# Fitting a minibinder to ribonuclease VapC

A binder for this site must cover exposed nonpolar side chains while accommodating the charged and hydroxyl groups scattered among them. The target is ribonuclease VapC from the Bacteroidota/Chlorobiota group, and the starting design is a 63-residue minibinder that faces it mainly with its third helix. All structures here are computed, and every verdict on binding is a prediction from a modelled interface, not a measurement.

Target sequence: MSVRNVVLDSSAWIEYILDGPNAGEYAKALQAPAERIIVPTVCIFEVYRSIERIVSVKEALAVTMSMQTFTVDILSEGRAREAAMISRTHALSTADAVIYATALAHNADLLTQDADFMKLPSVRYFKRSR

Starting binder sequence: MTLDELLSEMADAFDAAEDDPAAFDRYYEARGASLEPGPPRPRIAELQYLGYRREFERRARAR

Structure prediction before any mutation:
């Protein structure tokens, strides 16, 4: 297997969209074959809410519609139980645990700027420059 | 050009390219530069472009 699956958490998506300092790193990751980019539906929720607040409803719709052209992972019963165990084990919020569980289920690297993930396996952490 | 105009034109360019992704790539390279600058517009356009590229890849595998 020449390319691992990739999950961007919500922080990484927002940085990419708003063209922040780490956007180039996330842009590189998004060049992977599109079927290997996994989008948890909770990330769609968080990105929509954030872009709606920062920019507008119109842009939030456009961004999240584009995210849906990748491989969307809907929260299944099994994934929810895995996320609950992960949340307790790693002291992650509900959303973060769902995202990390999704990355593990797809053998994916999780790209993030959220320090809560920093020490976890399969995580590529990008320090915020602010 | 506005983001809405580019997204609409890109859809037409995708249809016109049929199964020729190089033609679509040339279109995007040429027209993307005319987009109003500033986030989030260039990244939204880039995501839509990548979505169409995924469709070309899917079609290639289905042949």
């Amino acid at each position: 297997m020449s390319v691992r699956n990739v999950v961007l958490d919500s922080s990484a998506w927002i940085e990419y969209i708003l063209d922040g300092p780490n956007a180039g790193e996330y842009a590189k990751a998004l060049q992977a074959p599109a079927e290997r980019i996994i989008v948890p539906t909770v990330c769609i929720f968080e990105v929509y809410r954030s872009i709606e607040r920062i920019v507008s409803v119109k842009e939030a719709l456009a961004v999240t519609m584009s995210m849906q052209t990748f491989t969307v992972d809907i929260l299944s019963e099994g994934r929810a139980r895995e996320a609950a165990m992960i949340s307790r084990t790693h002291a992650l919020s509900t959303a973060d645990a769902v995202i990390y569980a999704t990355a593990l289920a797809h053998n994916a690297d999780l790209l993030t700027q959220d320090a809560d993930f920093m020490k976890l396996p399969s995580v590529r952490y990008f320090k915020r420059s602010r | 050009m506005t983001l809405d105009e580019l997204l609409s034109e890109m859809a037409d360019a995708f249809d016109a390219a049929e199964d020729d992704p190089a033609a679509f790539d040339r279109y995007y390279e040429a027209r993307g530069a005319s987009l109003e600058p500033g986030p989030p517009r260039p990244r939204i356009a880039e995501l839509q472009y990548l979505g169409y590229r995924r469709e070309f890849e899917r079609r290639a595998r289905a042949r």

Every substitution is made in the binder. Each design is built from, and compared with, the working design, meaning the best so far.

## Helix 3 and the tip of helix 1

Problem: What does R54F, toward the far end of helix 3, do to predicted binding?

Solution: Predicted affinity falls sharply. R54 lies against the target's A34, T69 and F70 and hydrogen-bonds to the T69 backbone, whereas the variant cannot be placed reliably. Phenylalanine offers a nonpolar surface but no hydrogen-bond donor, which may be the difficulty.

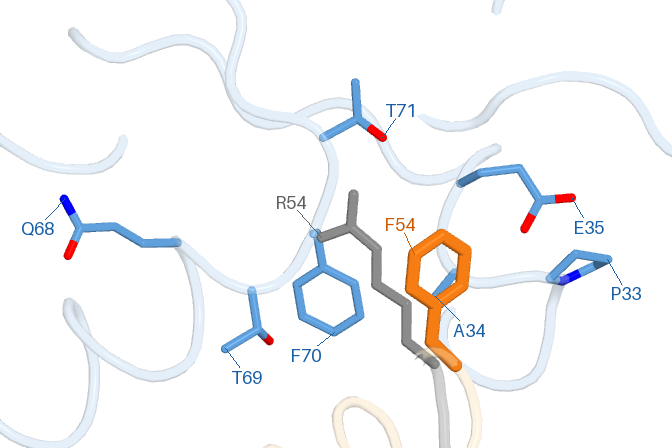
R54F, laid onto the earlier design's pose, near target A34, T69 and F70, with the old side chain gray, the new one orange and target residues blue. Dashes in these pictures mark polar contacts in a single prediction; the discussion ignores those that don't recur across predictions.

Problem: How does D4E, in helix 1, compare?

Solution: Predicted binding is essentially unchanged. Both acids form a salt bridge with the target's K58, whose flexible side chain can probably accommodate either length. D4 stays.

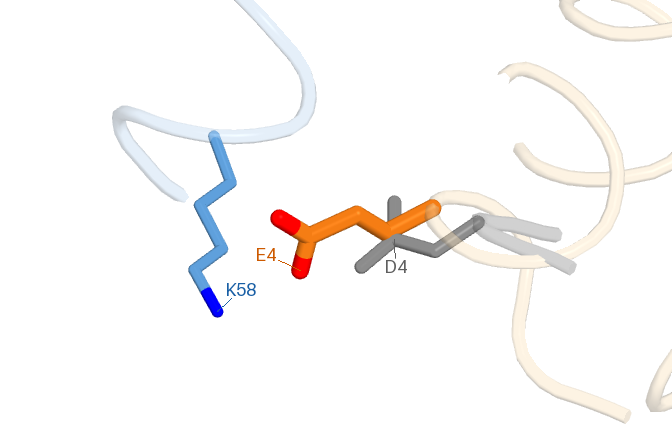
D4E beside target K58.

Problem: What follows from E46Q/R54L, both in helix 3?

Solution: The modelled interface deteriorates greatly, and no dependable pose emerges. E46, which hydrogen-bonds to the target's Y16, gives up its charge, while leucine cannot reproduce the bond from R54 to the target's T69 backbone. Either change could be responsible.

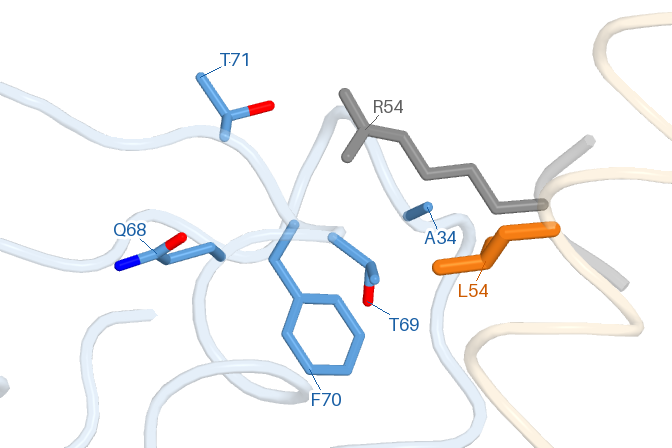
R54L near target A34, T69 and F70.

Problem: How does the model respond to E46D?

Solution: This design is less likely to bind, by the model. Aspartate keeps the charge but is one methylene shorter, so it may struggle to reach the target's Y16. That remains an inference, because the variant's position on the target is uncertain.

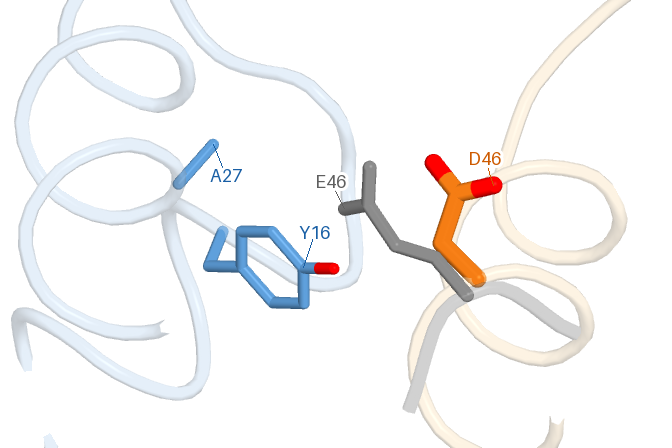
E46D near target Y16 and A27.

Problem: What is the effect of L50T, one helical turn along?

Solution: It is predicted to impair binding. L50 rests against the target's L30, while threonine makes no lasting contact. A shorter, more polar side chain probably leaves that leucine uncovered, and threonine is also less suited to a helix.

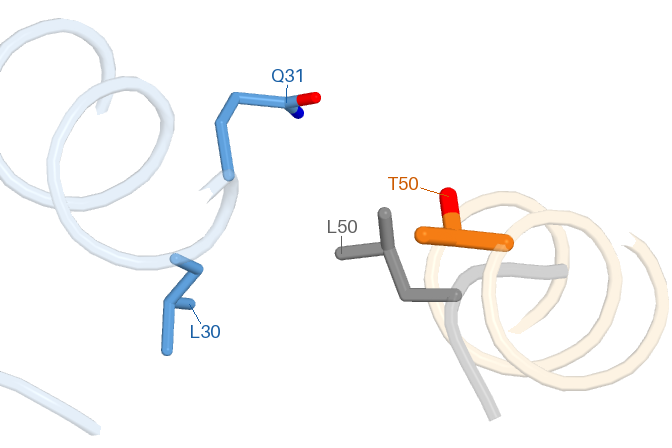
L50T near target L30 and Q31.

## The loop and the face of helix 3

Problem: How does P39R/R43K, spanning the loop and early helix 3, fare?

Solution: Predicted affinity drops steeply, and the model finds no convincing placement. P39 had covered the target's L18 and D19, while R43 lay along Y16 and I17 and formed a salt bridge with D19. Lysine keeps the charge but lacks arginine's broad guanidinium group. That may matter, though the bulky new R39 could equally be at fault.

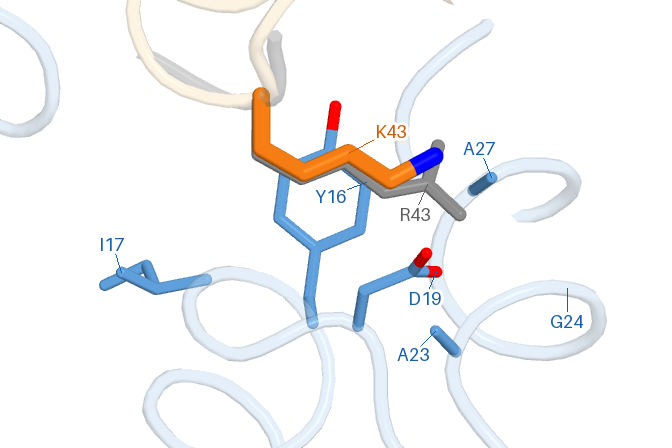
R43K near target Y16, I17 and D19.

Problem: What happens with G51Y, in the middle of helix 3?

Solution: The modelled interface is about as good as before. Glycine only grazes the target's T69 and tyrosine packs against it, but the binder's L47 loses contact with the target's W13. Gain and loss may cancel, and the starting sequence remains the working design.

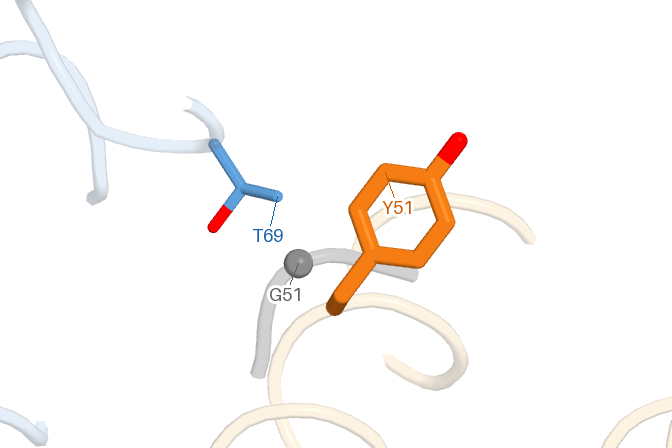
G51Y beside target T69.

Problem: What does P39S do in the loop before helix 3?

Solution: Predicted affinity rises. Serine only brushes the target's I17 and D19, giving up proline's packing on L18 and D19, and the binder's P40 leaves the target's I17 and E59. However, the backbone of binder G38 now hydrogen-bonds to target D19, and binder L3 settles against target K58 and E59. Releasing the proline constraint plausibly lets the binder reseat itself. P39S enters the working design.

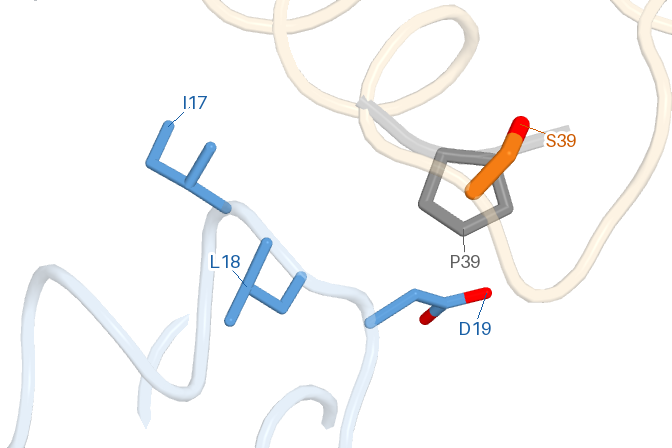
P39S near target I17, L18 and D19.

Problem: How does S39V/R54F compare with this working design?

Solution: Predicted binding is greatly reduced. V39 stays clear of the target, and F54 keeps the target's A34 but loses F70. The binder's G38 hydrogen bond disappears, as does packing by its L3 on target K58 and its P40 on target V55. New contacts, from binder I44 to target I17 and binder R58 to the target's T69 backbone, evidently do not compensate. R54F has already fared badly alone, but valine may contribute.

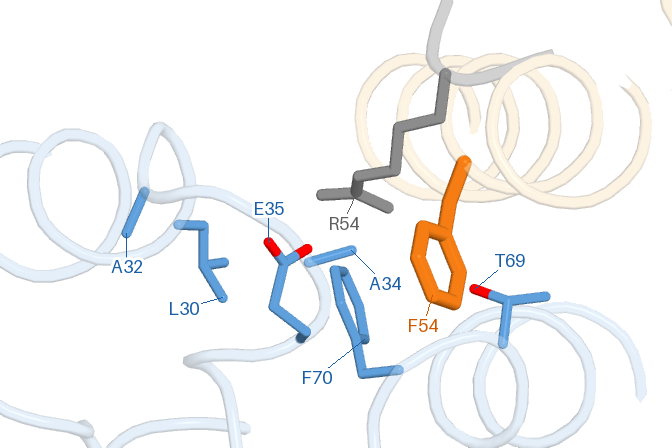
R54F near target A34, T69 and F70.

Problem: What comes of S39N/P40A, where the loop meets helix 3?

Solution: The modelled interface deteriorates. Both new residues merely skim the target's I17. The packing of P40 on target V55 is lost, along with a salt bridge from binder R41 to target E59, although binder R54 gains hydrogen bonds to the target's backbone at L30 and A32. Proline may help position the start of the helix, but its effect cannot be separated from that of S39N.

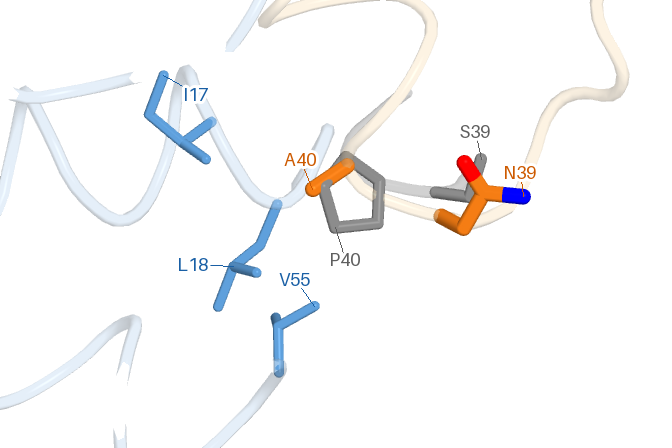
S39N/P40A near target I17, L18 and V55.

Problem: What does the model make of G51R?

Solution: Predicted binding is improved. Glycine has no stable contact here, whereas arginine packs against the target's T69 and should also favor the helix. Tyrosine reached the same residue without benefit in the earlier background, so touching T69 is not the whole explanation. Flexible arginine may fit with less disturbance. G51R joins P39S in the working design.

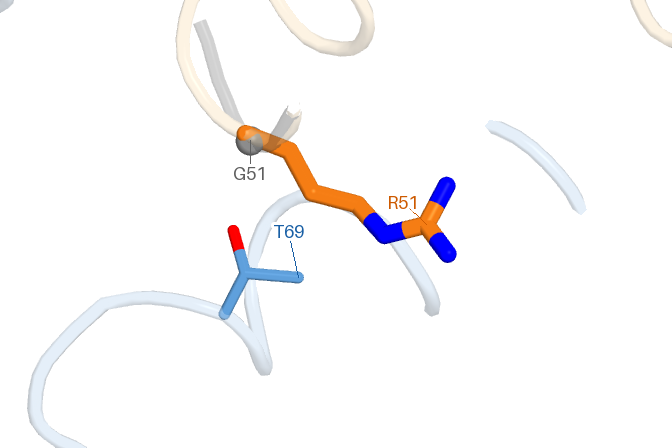
G51R beside target T69.

Problem: What is the effect of R43I, early in helix 3?

Solution: The design is far less likely to bind, by the model, and has no trustworthy pose. R43 stretches across the target's Y16, I17, D19 and A23 and pairs its charge with D19. Short, branched isoleucine offers neither that reach nor that charge, and probably both count.

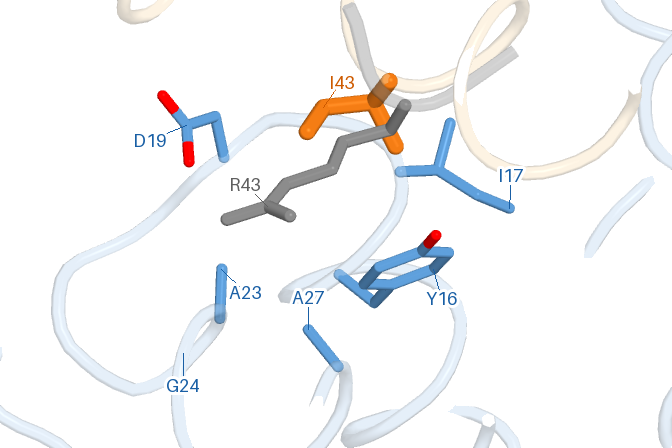
R43I near target Y16, I17, D19 and A23.

## Helix 2, the loop and the rim of the site

Problem: How does A30R, in helix 2, affect the prediction?

Solution: Predicted affinity holds roughly level. Neither side chain engages the target, so the added charge has no partner there. The substitution is not kept.

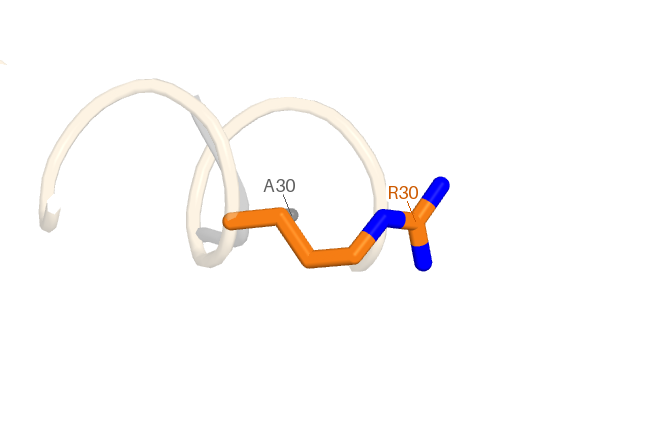
A30R, with no target residue close enough to be drawn.

Problem: What results from R41K/R54H, toward opposite ends of helix 3?

Solution: The pair is predicted to impair binding. K41 lacks the salt bridge that R41 makes with the target's E59. H54 packs on target A34 and F70 but loses arginine's hydrogen bond to T69, and binder L3 slips off target K58. The shorter reach of histidine is a plausible cause, though neither substitution is isolated.

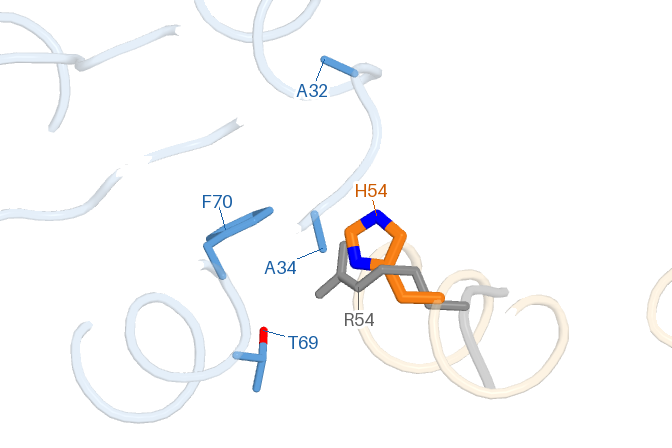
R54H near target A34, T69 and F70.

Problem: What does E36P do in the loop?

Solution: Predicted binding is about the same. Neither residue holds a contact with the target, and the loop seems to tolerate a stiffer backbone here. The working design retains E36.

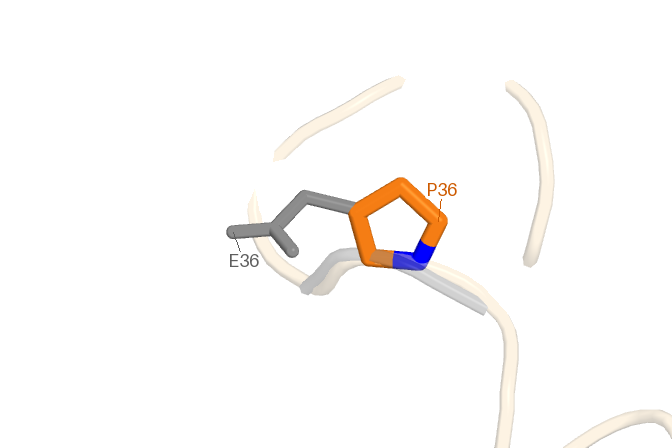
E36P, with no target residue near enough to show.

Problem: How does G38E/Q48L, in the loop and helix 3, fare?

Solution: Predicted affinity falls a long way. The backbone hydrogen bond from G38 to target D19 vanishes, and leucine cannot replace the bond from Q48 to target S66, only grazing A62 and S66. Binder P40 leaves target V55, and binder R41 trades its salt bridge for packing on V55. Binder I44 and L47 gain nonpolar contacts, apparently too little to make up for the polar losses. Either substitution could dominate.

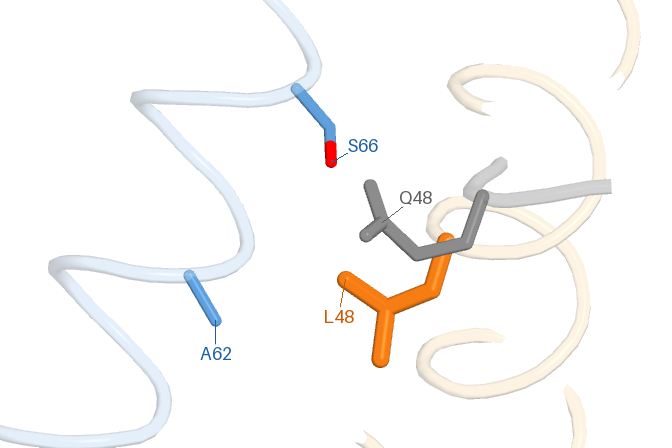
Q48L near target A62 and S66.

Problem: What happens with E36P/R41L, in the loop and early helix 3?

Solution: The modelled interface improves. Neither new residue makes a steady target contact, and the salt bridge from R41 to target E59 is lost, so the contacts do not explain the gain. Since E36P alone made little difference, R41L or the combination is the likely source. Both are carried into the working design.

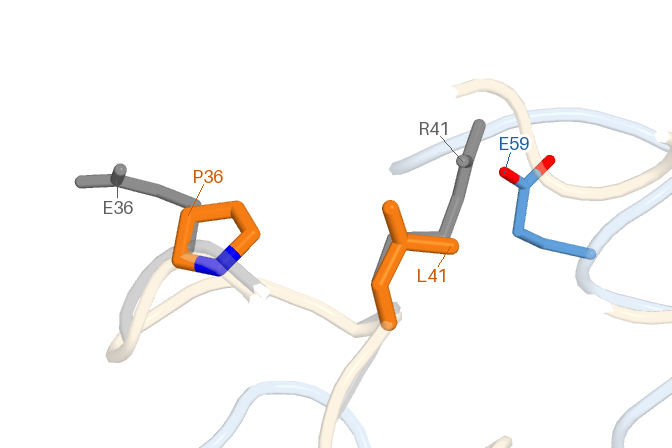
E36P/R41L near target E59.

Problem: How does P37N, in the loop, compare?

Solution: Predicted binding is reduced. Both residues only brush the target's D19, but binder R43 loses its packing on target D19 and A23. P37 may act indirectly, shaping the loop so that R43 sits well. The proline stays.

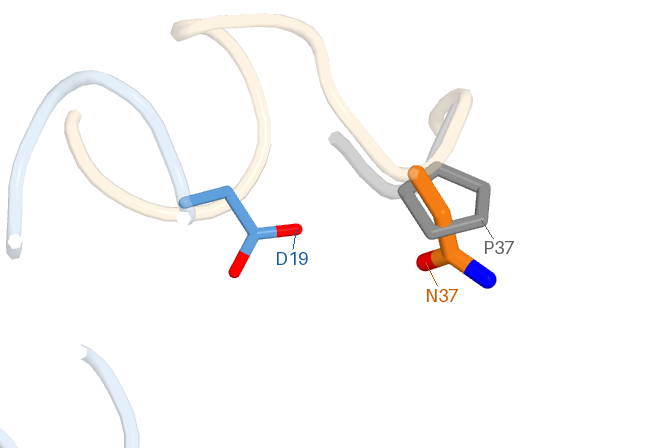
P37N beside target D19.

## What the VapC surface asks of a binder

The best design overall carries E36P/P39S/R41L/G51R. Its predicted binding is far better than that of the starting design, and its interface is modelled with confidence.

Final binder sequence: MTLDELLSEMADAFDAAEDDPAAFDRYYEARGASLPPGSPLPRIAELQYLRYRREFERRARAR

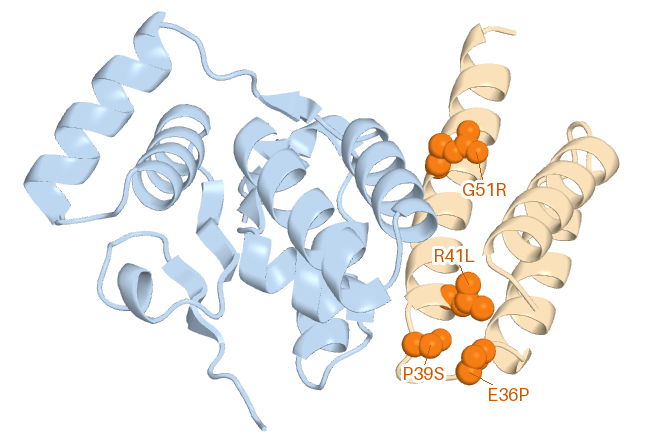
The final complex, with the target pale blue, the binder pale orange and side chains that differ from the start as orange spheres.

The predictions favor a helix with a nonpolar center and long polar side chains around it. Binder L47 covers the target's W13, Y16, S66 and F70, while I44 meets V63 and P40 meets V55. These central residues are not tested singly, so the case for them rests mainly on their contacts. Leucine is preferred to threonine at binder position 50, although its contact with target L30 is not evident in the final model.

Among the polar positions, the model favors arginine at 43 for the target's Y16 and D19, glutamate at 46 for Y16, and arginines at 51 and 54 around T69. Binder Q48 supplies a hydrogen bond to target S66. In helix 1, L3 packs against target K58, E59 and A62, and either acid at position 4 pairs with K58.

In the loop, the predictions favor proline at 37, serine over proline at 39, and a G38 backbone free to reach target D19. Binder positions 30 and 36 appear tolerant, and the salt bridge from position 41 is dispensable. The changes to avoid, by the model, are shortening E46 and replacing R43 or R54 with nonpolar side chains, which cannot supply the polar bonds those arginines make.